Redesigning a helical minibinder against a Pseudomonas methyl-accepting chemotaxis protein

The binder covered a long helical face of its target, a methyl-accepting chemotaxis protein from an unclassified Pseudomonas. Leucine, isoleucine, methionine and alanine lined this face, interrupted by serines and an asparagine. All structures here were computed, and every change in binding was a prediction rather than a measurement.

The target, possibly one domain of the full protein: MESADQASTSLDAINEGVEQIVGMNTQIASAAVQQHAVSEDINRNVTGIRNSSIALMEGIEDNAVTAQELSLLAGEMRTVVSRFKL

The starting binder, 86 residues forming two helices: LERAERRNDRAREINDENNRQNDEVSDLIGELLRKIEAVEASGSASDDELEEIAEGAEEVRRSTAETIRLSNEARSLLDEVFPELQ

Below, target residues are labelled as such, and all others belong to the binder. Each design was made from the best one so far, called the parent, and compared with it.

A4->W/S44->V gave a poorer predicted binder. In the parent, A4 on the first helix only grazed target I49, and loop residue S44 grazed target F84. The variant could not be placed reliably on the target, so no new contacts explained the loss.

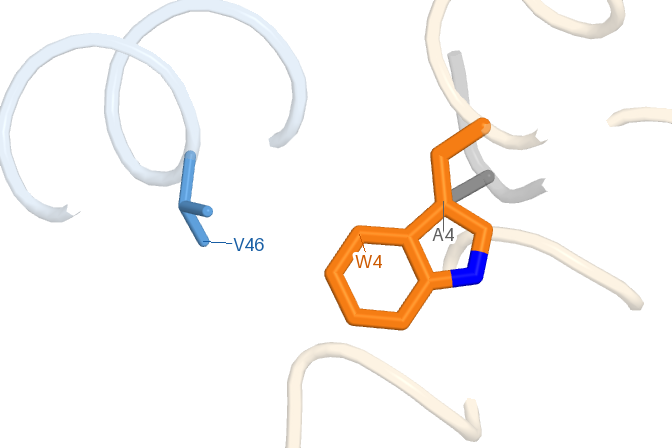
A4->W near target V46, with the old side chain gray, the new one orange and the target blue. Throughout, dashed lines are the polar contacts of just the one model drawn; some don't hold up in repeat predictions, and the text doesn't count them.

N8->D/N22->F/L50->F was far inferior by the score. N8 had hydrogen-bonded to target S52 and S53, and N22 to target N63, while L50 lay against target V81, F84 and K85. No dependable pose emerged. An added charge, a lost hydrogen bond or aromatic bulk could each have been responsible.

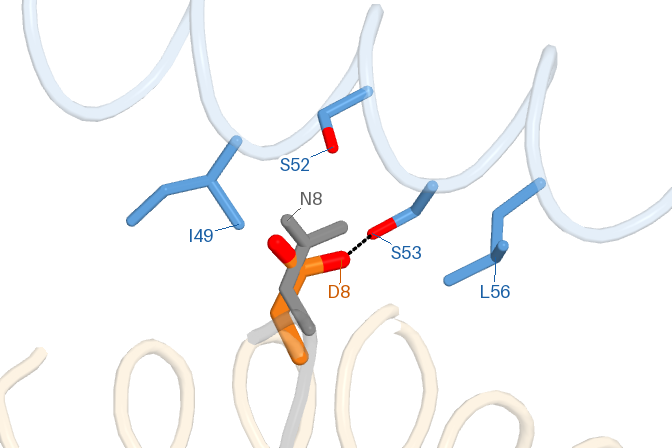
N8->D beside target I49, S52, S53 and L56.

With N22->Y/V60->E/L85->M, the design was a much poorer predicted binder, and its placement was uncertain. It gave up the amide that bonded to target N63 and changed the leucine resting on target V46, I49 and R50. It also put a charge where V60 had met target L70 and A74, probably a costly setting for a carboxylate.

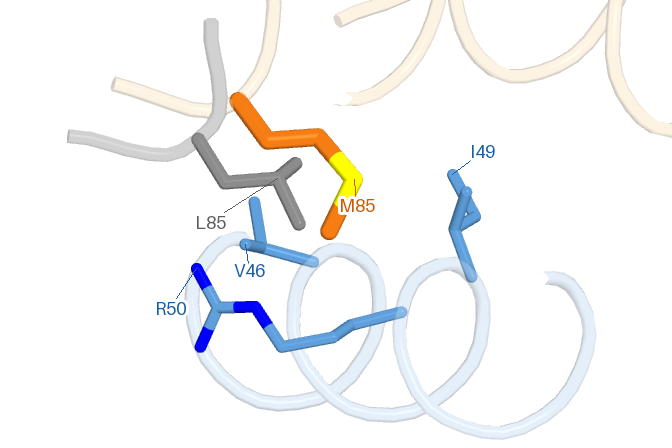
L85->M with target V46, I49 and R50.

A11->I/G43->F/V81->L proved far inferior by the score. The original contacts were all slight: A11 with target L56 and I60, G43 with target F84, and V81 with target I49 and S53. Light contact may not have meant spare room, though without a reliable pose crowding remained a guess.

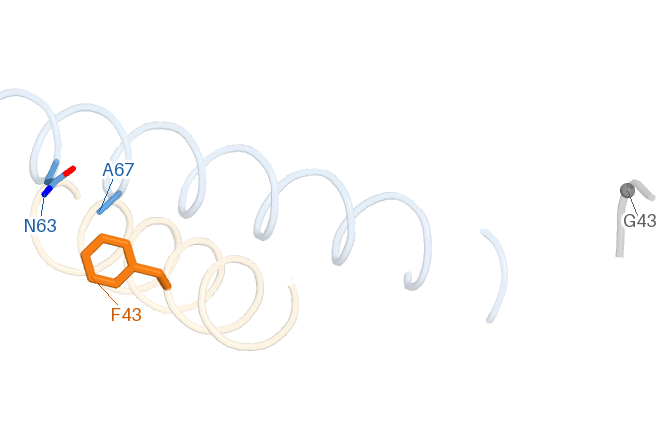
G43->F, with the variant laid onto the parent's pose, and target N63 and A67.

V25->F/R75->Y left predicted binding about unchanged. F25 only brushed target L70, where valine had packed. Y75 kept the contact with target M57 but lost the salt bridge to target E61, suggesting that the bridge was dispensable or that its loss was offset.

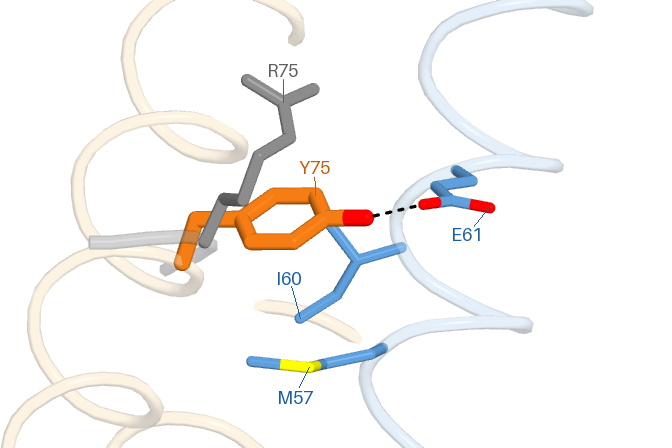
R75->Y beside target M57, I60 and E61.

S71->I/F82->L, both on the second helix, made a poorer predicted binder with no trustworthy pose. S71 had lightly touched target I60 and A64, and F82 had covered target S53 and I54. Either added bulk at 71 or loss of the ring at 82 might have hurt.

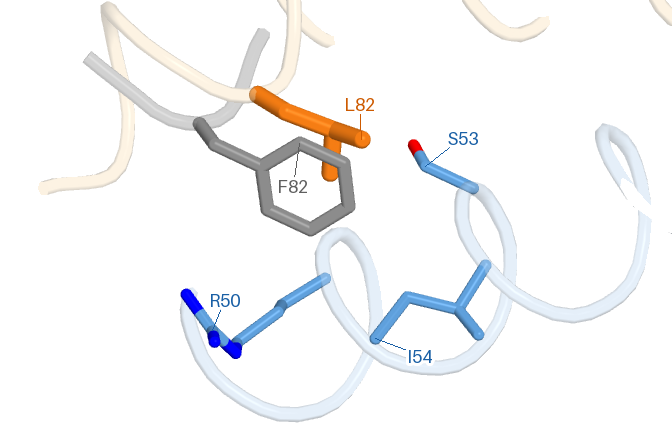
F82->L with target R50, S53 and I54.

R7->K/T64->I/S71->T was inferior by the score. R7 had no lasting contact and S71 only faint ones, whereas T64 sat against target A67 and L70. The modelled complex was too uncertain to reveal the cause.

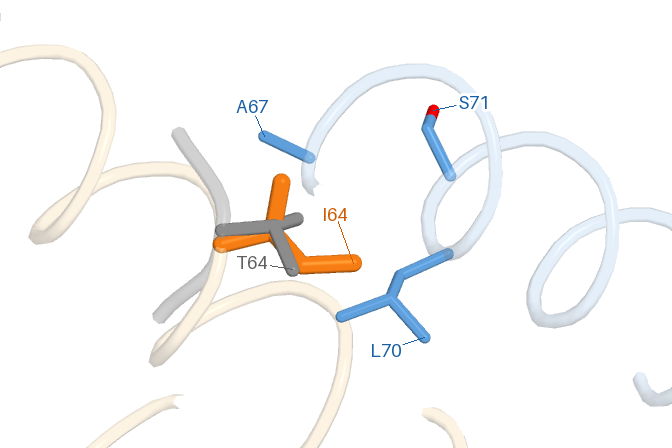
T64->I near target A67, L70 and S71.

A57->S/I68->L/R75->A yielded a poorer predicted binder, again without a clear placement. A57 had nestled against target A74 and R78, and I68 against target A67 and Q68. Alanine at 75 presumably gave up both the salt bridge and the packing on target M57, the latter of which tyrosine had preserved.

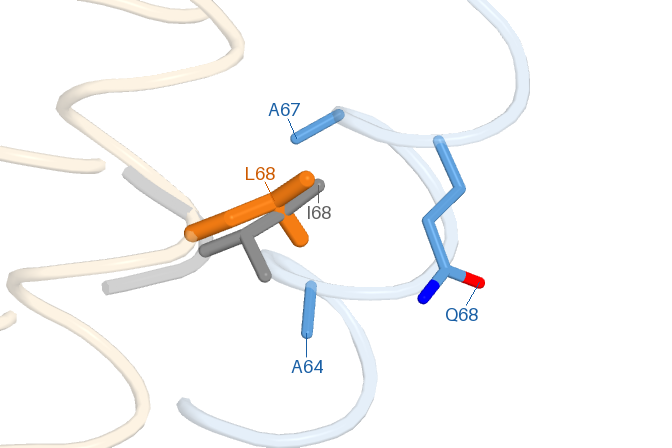
I68->L beside target A64, A67 and Q68.

The E5->T/T67->Y design was inferior by the score. E5 had leaned on target I49, and T67 on target A67. Tyrosine may have been too large for such close helix packing, but there was no reliable pose to confirm it.

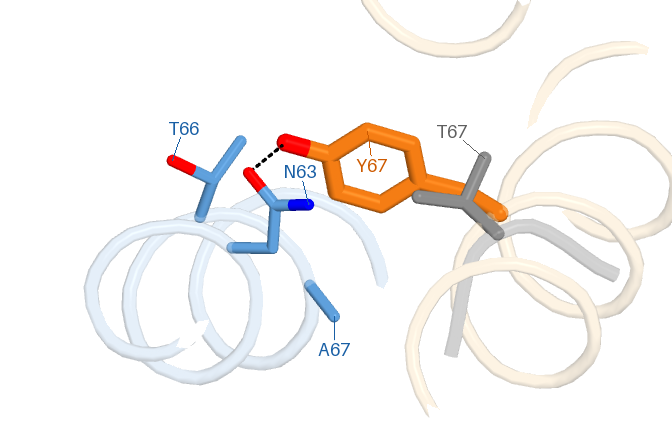
T67->Y with target N63, T66 and A67.

R12->I/N22->G/L78->E was a poorer predicted binder and found no convincing position. The side chains bonding to target S52 and N63 were gone, and glycine tends to destabilize helices. Glutamate also seemed ill suited to replace a leucine lying against target S53, L56 and M57.

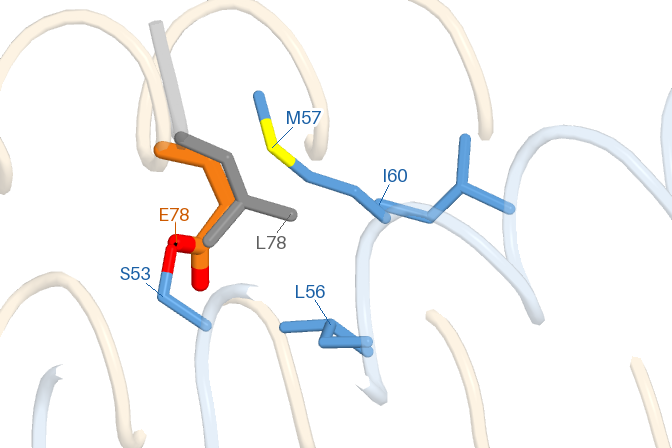
L78->E among target S53, L56, M57 and I60.

L1->Q/N8->H/S26->I came out about level with the parent by the score. Q1 packed against target I42 and V46, and I26 against target L70, where both positions had made only glancing contacts. H8 kept the hydrogen bond to target S52 but lost the one to target S53. The extra packing brought no net gain.

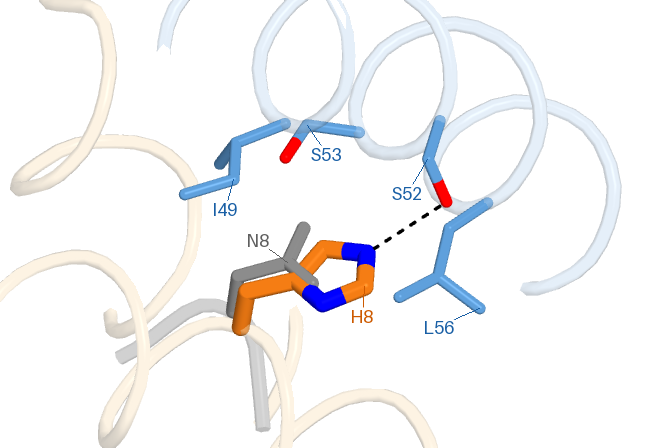
N8->H beside target I49, S52, S53 and L56.

N8->H/N19->T was superior by the score and became the parent. H8 lay against target S52 and S53 without the former hydrogen bonds, while T19 kept the bond to target N63. Nearby, the backbone of N15 gained a bond to target N63, and N22 bonded to that residue's backbone and touched target T66. Since histidine had also appeared in a neutral design, T19 was a plausible contributor, but neither substitution was tested alone.

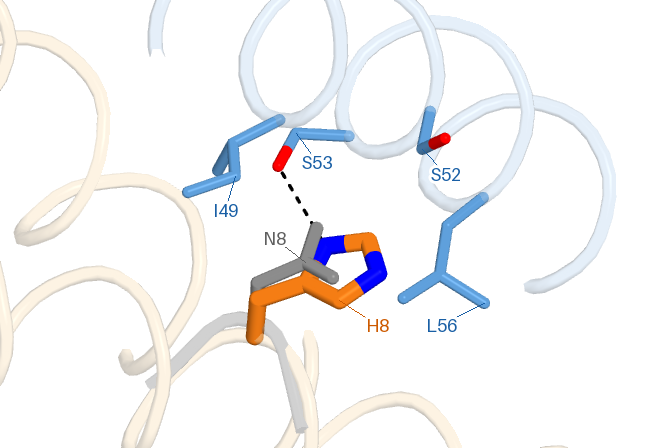
N8->H with target I49, S52, S53 and L56.

Adding K35->L/A57->L produced a better predicted binder, and both were carried forward. Position 35 had no steady target contact before or after. In this parent A57 packed only against target R78, whereas L57 also reached target A74 and M77 and made a backbone hydrogen bond to target R78. Leucine probably filled hydrophobic space that alanine had left open, although an indirect effect of L35 could not be excluded.

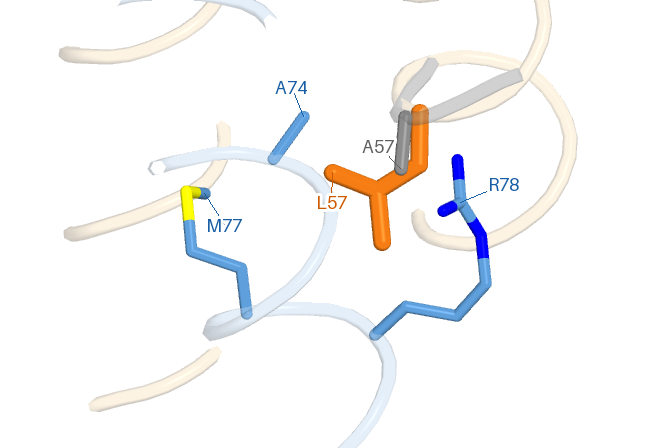
A57->L near target A74, M77 and R78.

L33->W/F82->W was neither a better nor a poorer predicted binder, so the parent stayed. W33 still met target M77, and W82 held target R50 and I54 while losing target S53. L32 slipped off target M77. The larger rings seemed tolerated without adding anything.

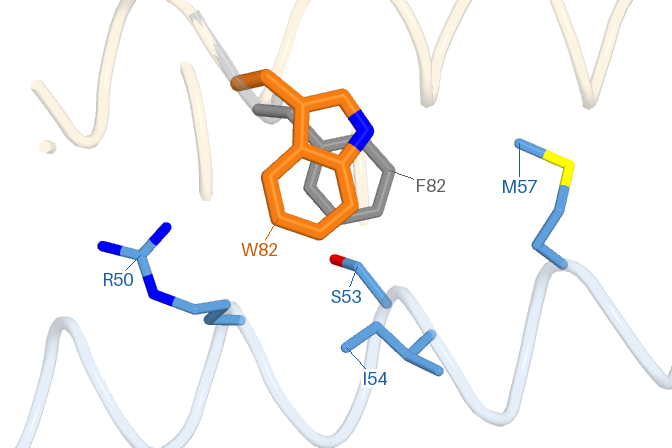
F82->W beside target R50, S53, I54 and M57.

N22->D/V25->L/I68->V was far inferior by the score. D22 lost the hydrogen bonds to target N63, plausibly because aspartate lacks the amide donor of asparagine. L25 still packed against target L70, but the shorter V68 only skimmed target A67 and Q68. I29 also lost target M77, and T64 lost target L70.

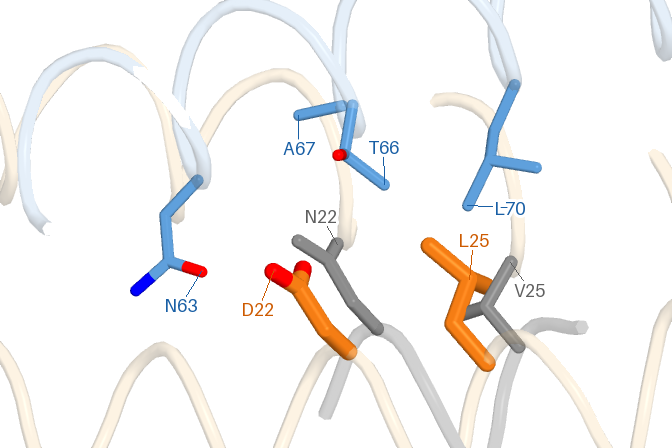
N22->D/V25->L with target N63, T66, A67 and L70.

H8->L/S71->L made a much poorer predicted binder. L8 stayed against target S52 and S53 but lacked the hydrogen bond that H8 made to the latter in this parent. L71 gained packing on target I60, N63 and A64, yet R12, N18 and L32 lost their contacts with target L56, N63 and M77, respectively. Bulk at 71 may have wedged the partners apart, consistent with the isoleucine and threonine designs.

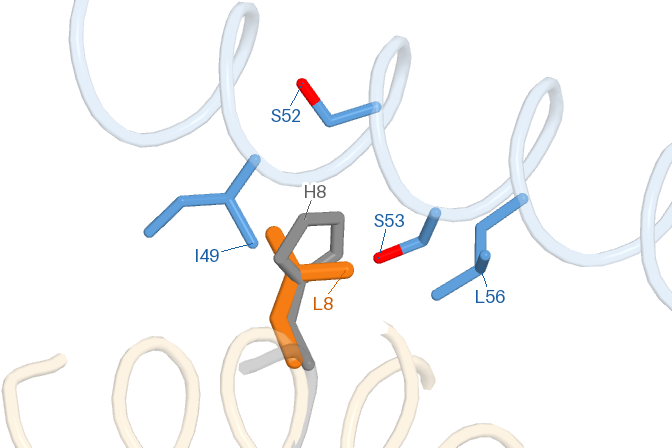
H8->L near target I49, S52, S53 and L56.

L1->F/N22->D/I29->L was inferior by the score. F1 added packing on target N45 and V46, and L29 added target A74. D22 touched target T66 but again made no hydrogen bond to target N63, and T64 again lost target L70. The new packing apparently failed to compensate.

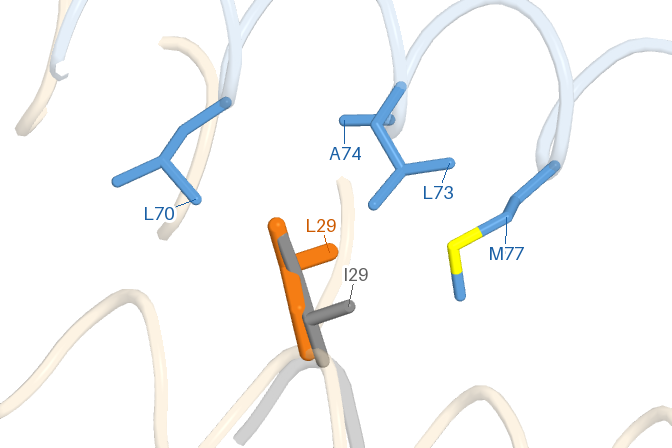
I29->L among target L70, L73, A74 and M77.

L1->S/R12->S/L78->V gave a better predicted binder and was kept. S1 let go of target I49, S12 still touched target L56, and V78 retained target L56 and M57 while exchanging target I60 for target S53. Smaller side chains may have eased the fit at this end, but the contacts did not clearly explain the gain.

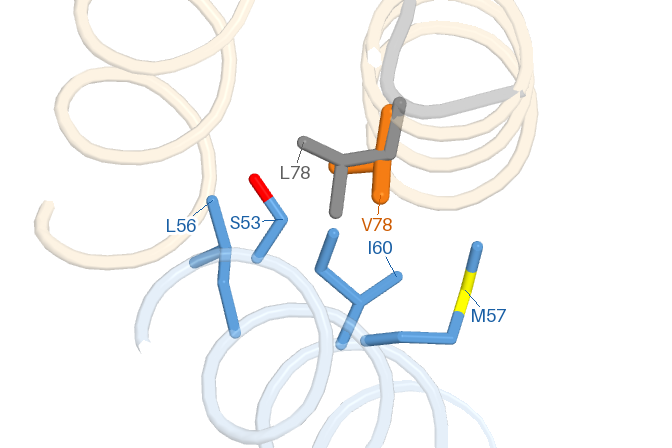
L78->V beside target S53, L56, M57 and I60.

That design was the best overall, far superior to the start by the score and with a confidently modelled interface. It carried L1->S/N8->H/R12->S/N19->T/K35->L/A57->L/L78->V.

Its sequence: SERAERRHDRASEINDENTRQNDEVSDLIGELLRLIEAVEASGSASDDELEEIAEGLEEVRRSTAETIRLSNEARSLVDEVFPELQ

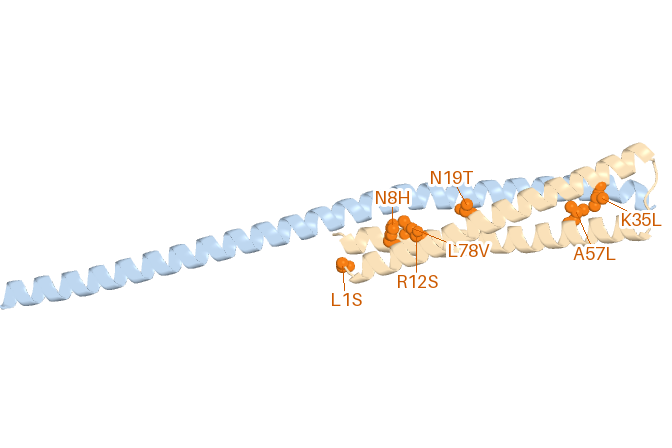
The final complex, with the target pale blue, the binder pale orange and side chains that differ from the start as orange spheres.

For this target, the predictions favored a polar center flanked by hydrophobic packing. At the center, N15, T19 and N22 hydrogen-bonded to target N63, with N18 alongside. Every design that replaced N22 fared worse, though each carried other substitutions too. On one flank, aliphatic V25, I29, I36, I53, L57 and V60 covered the stripe from target L70 to V81, and E40 paired with target R83. On the other, the predictions favored a side chain able to hydrogen-bond at 8, facing target S52 and S53, a nonpolar one at 78 and an aromatic one at 82.

They disfavored designs that put acidic residues at 8, 22, 60 or 78, enlarged S71 or replaced I68, with the caveat that none of these changes was isolated. Added bulk alone was no route to better predicted binding, and the favored designs all kept the hydrogen bonds around target N63.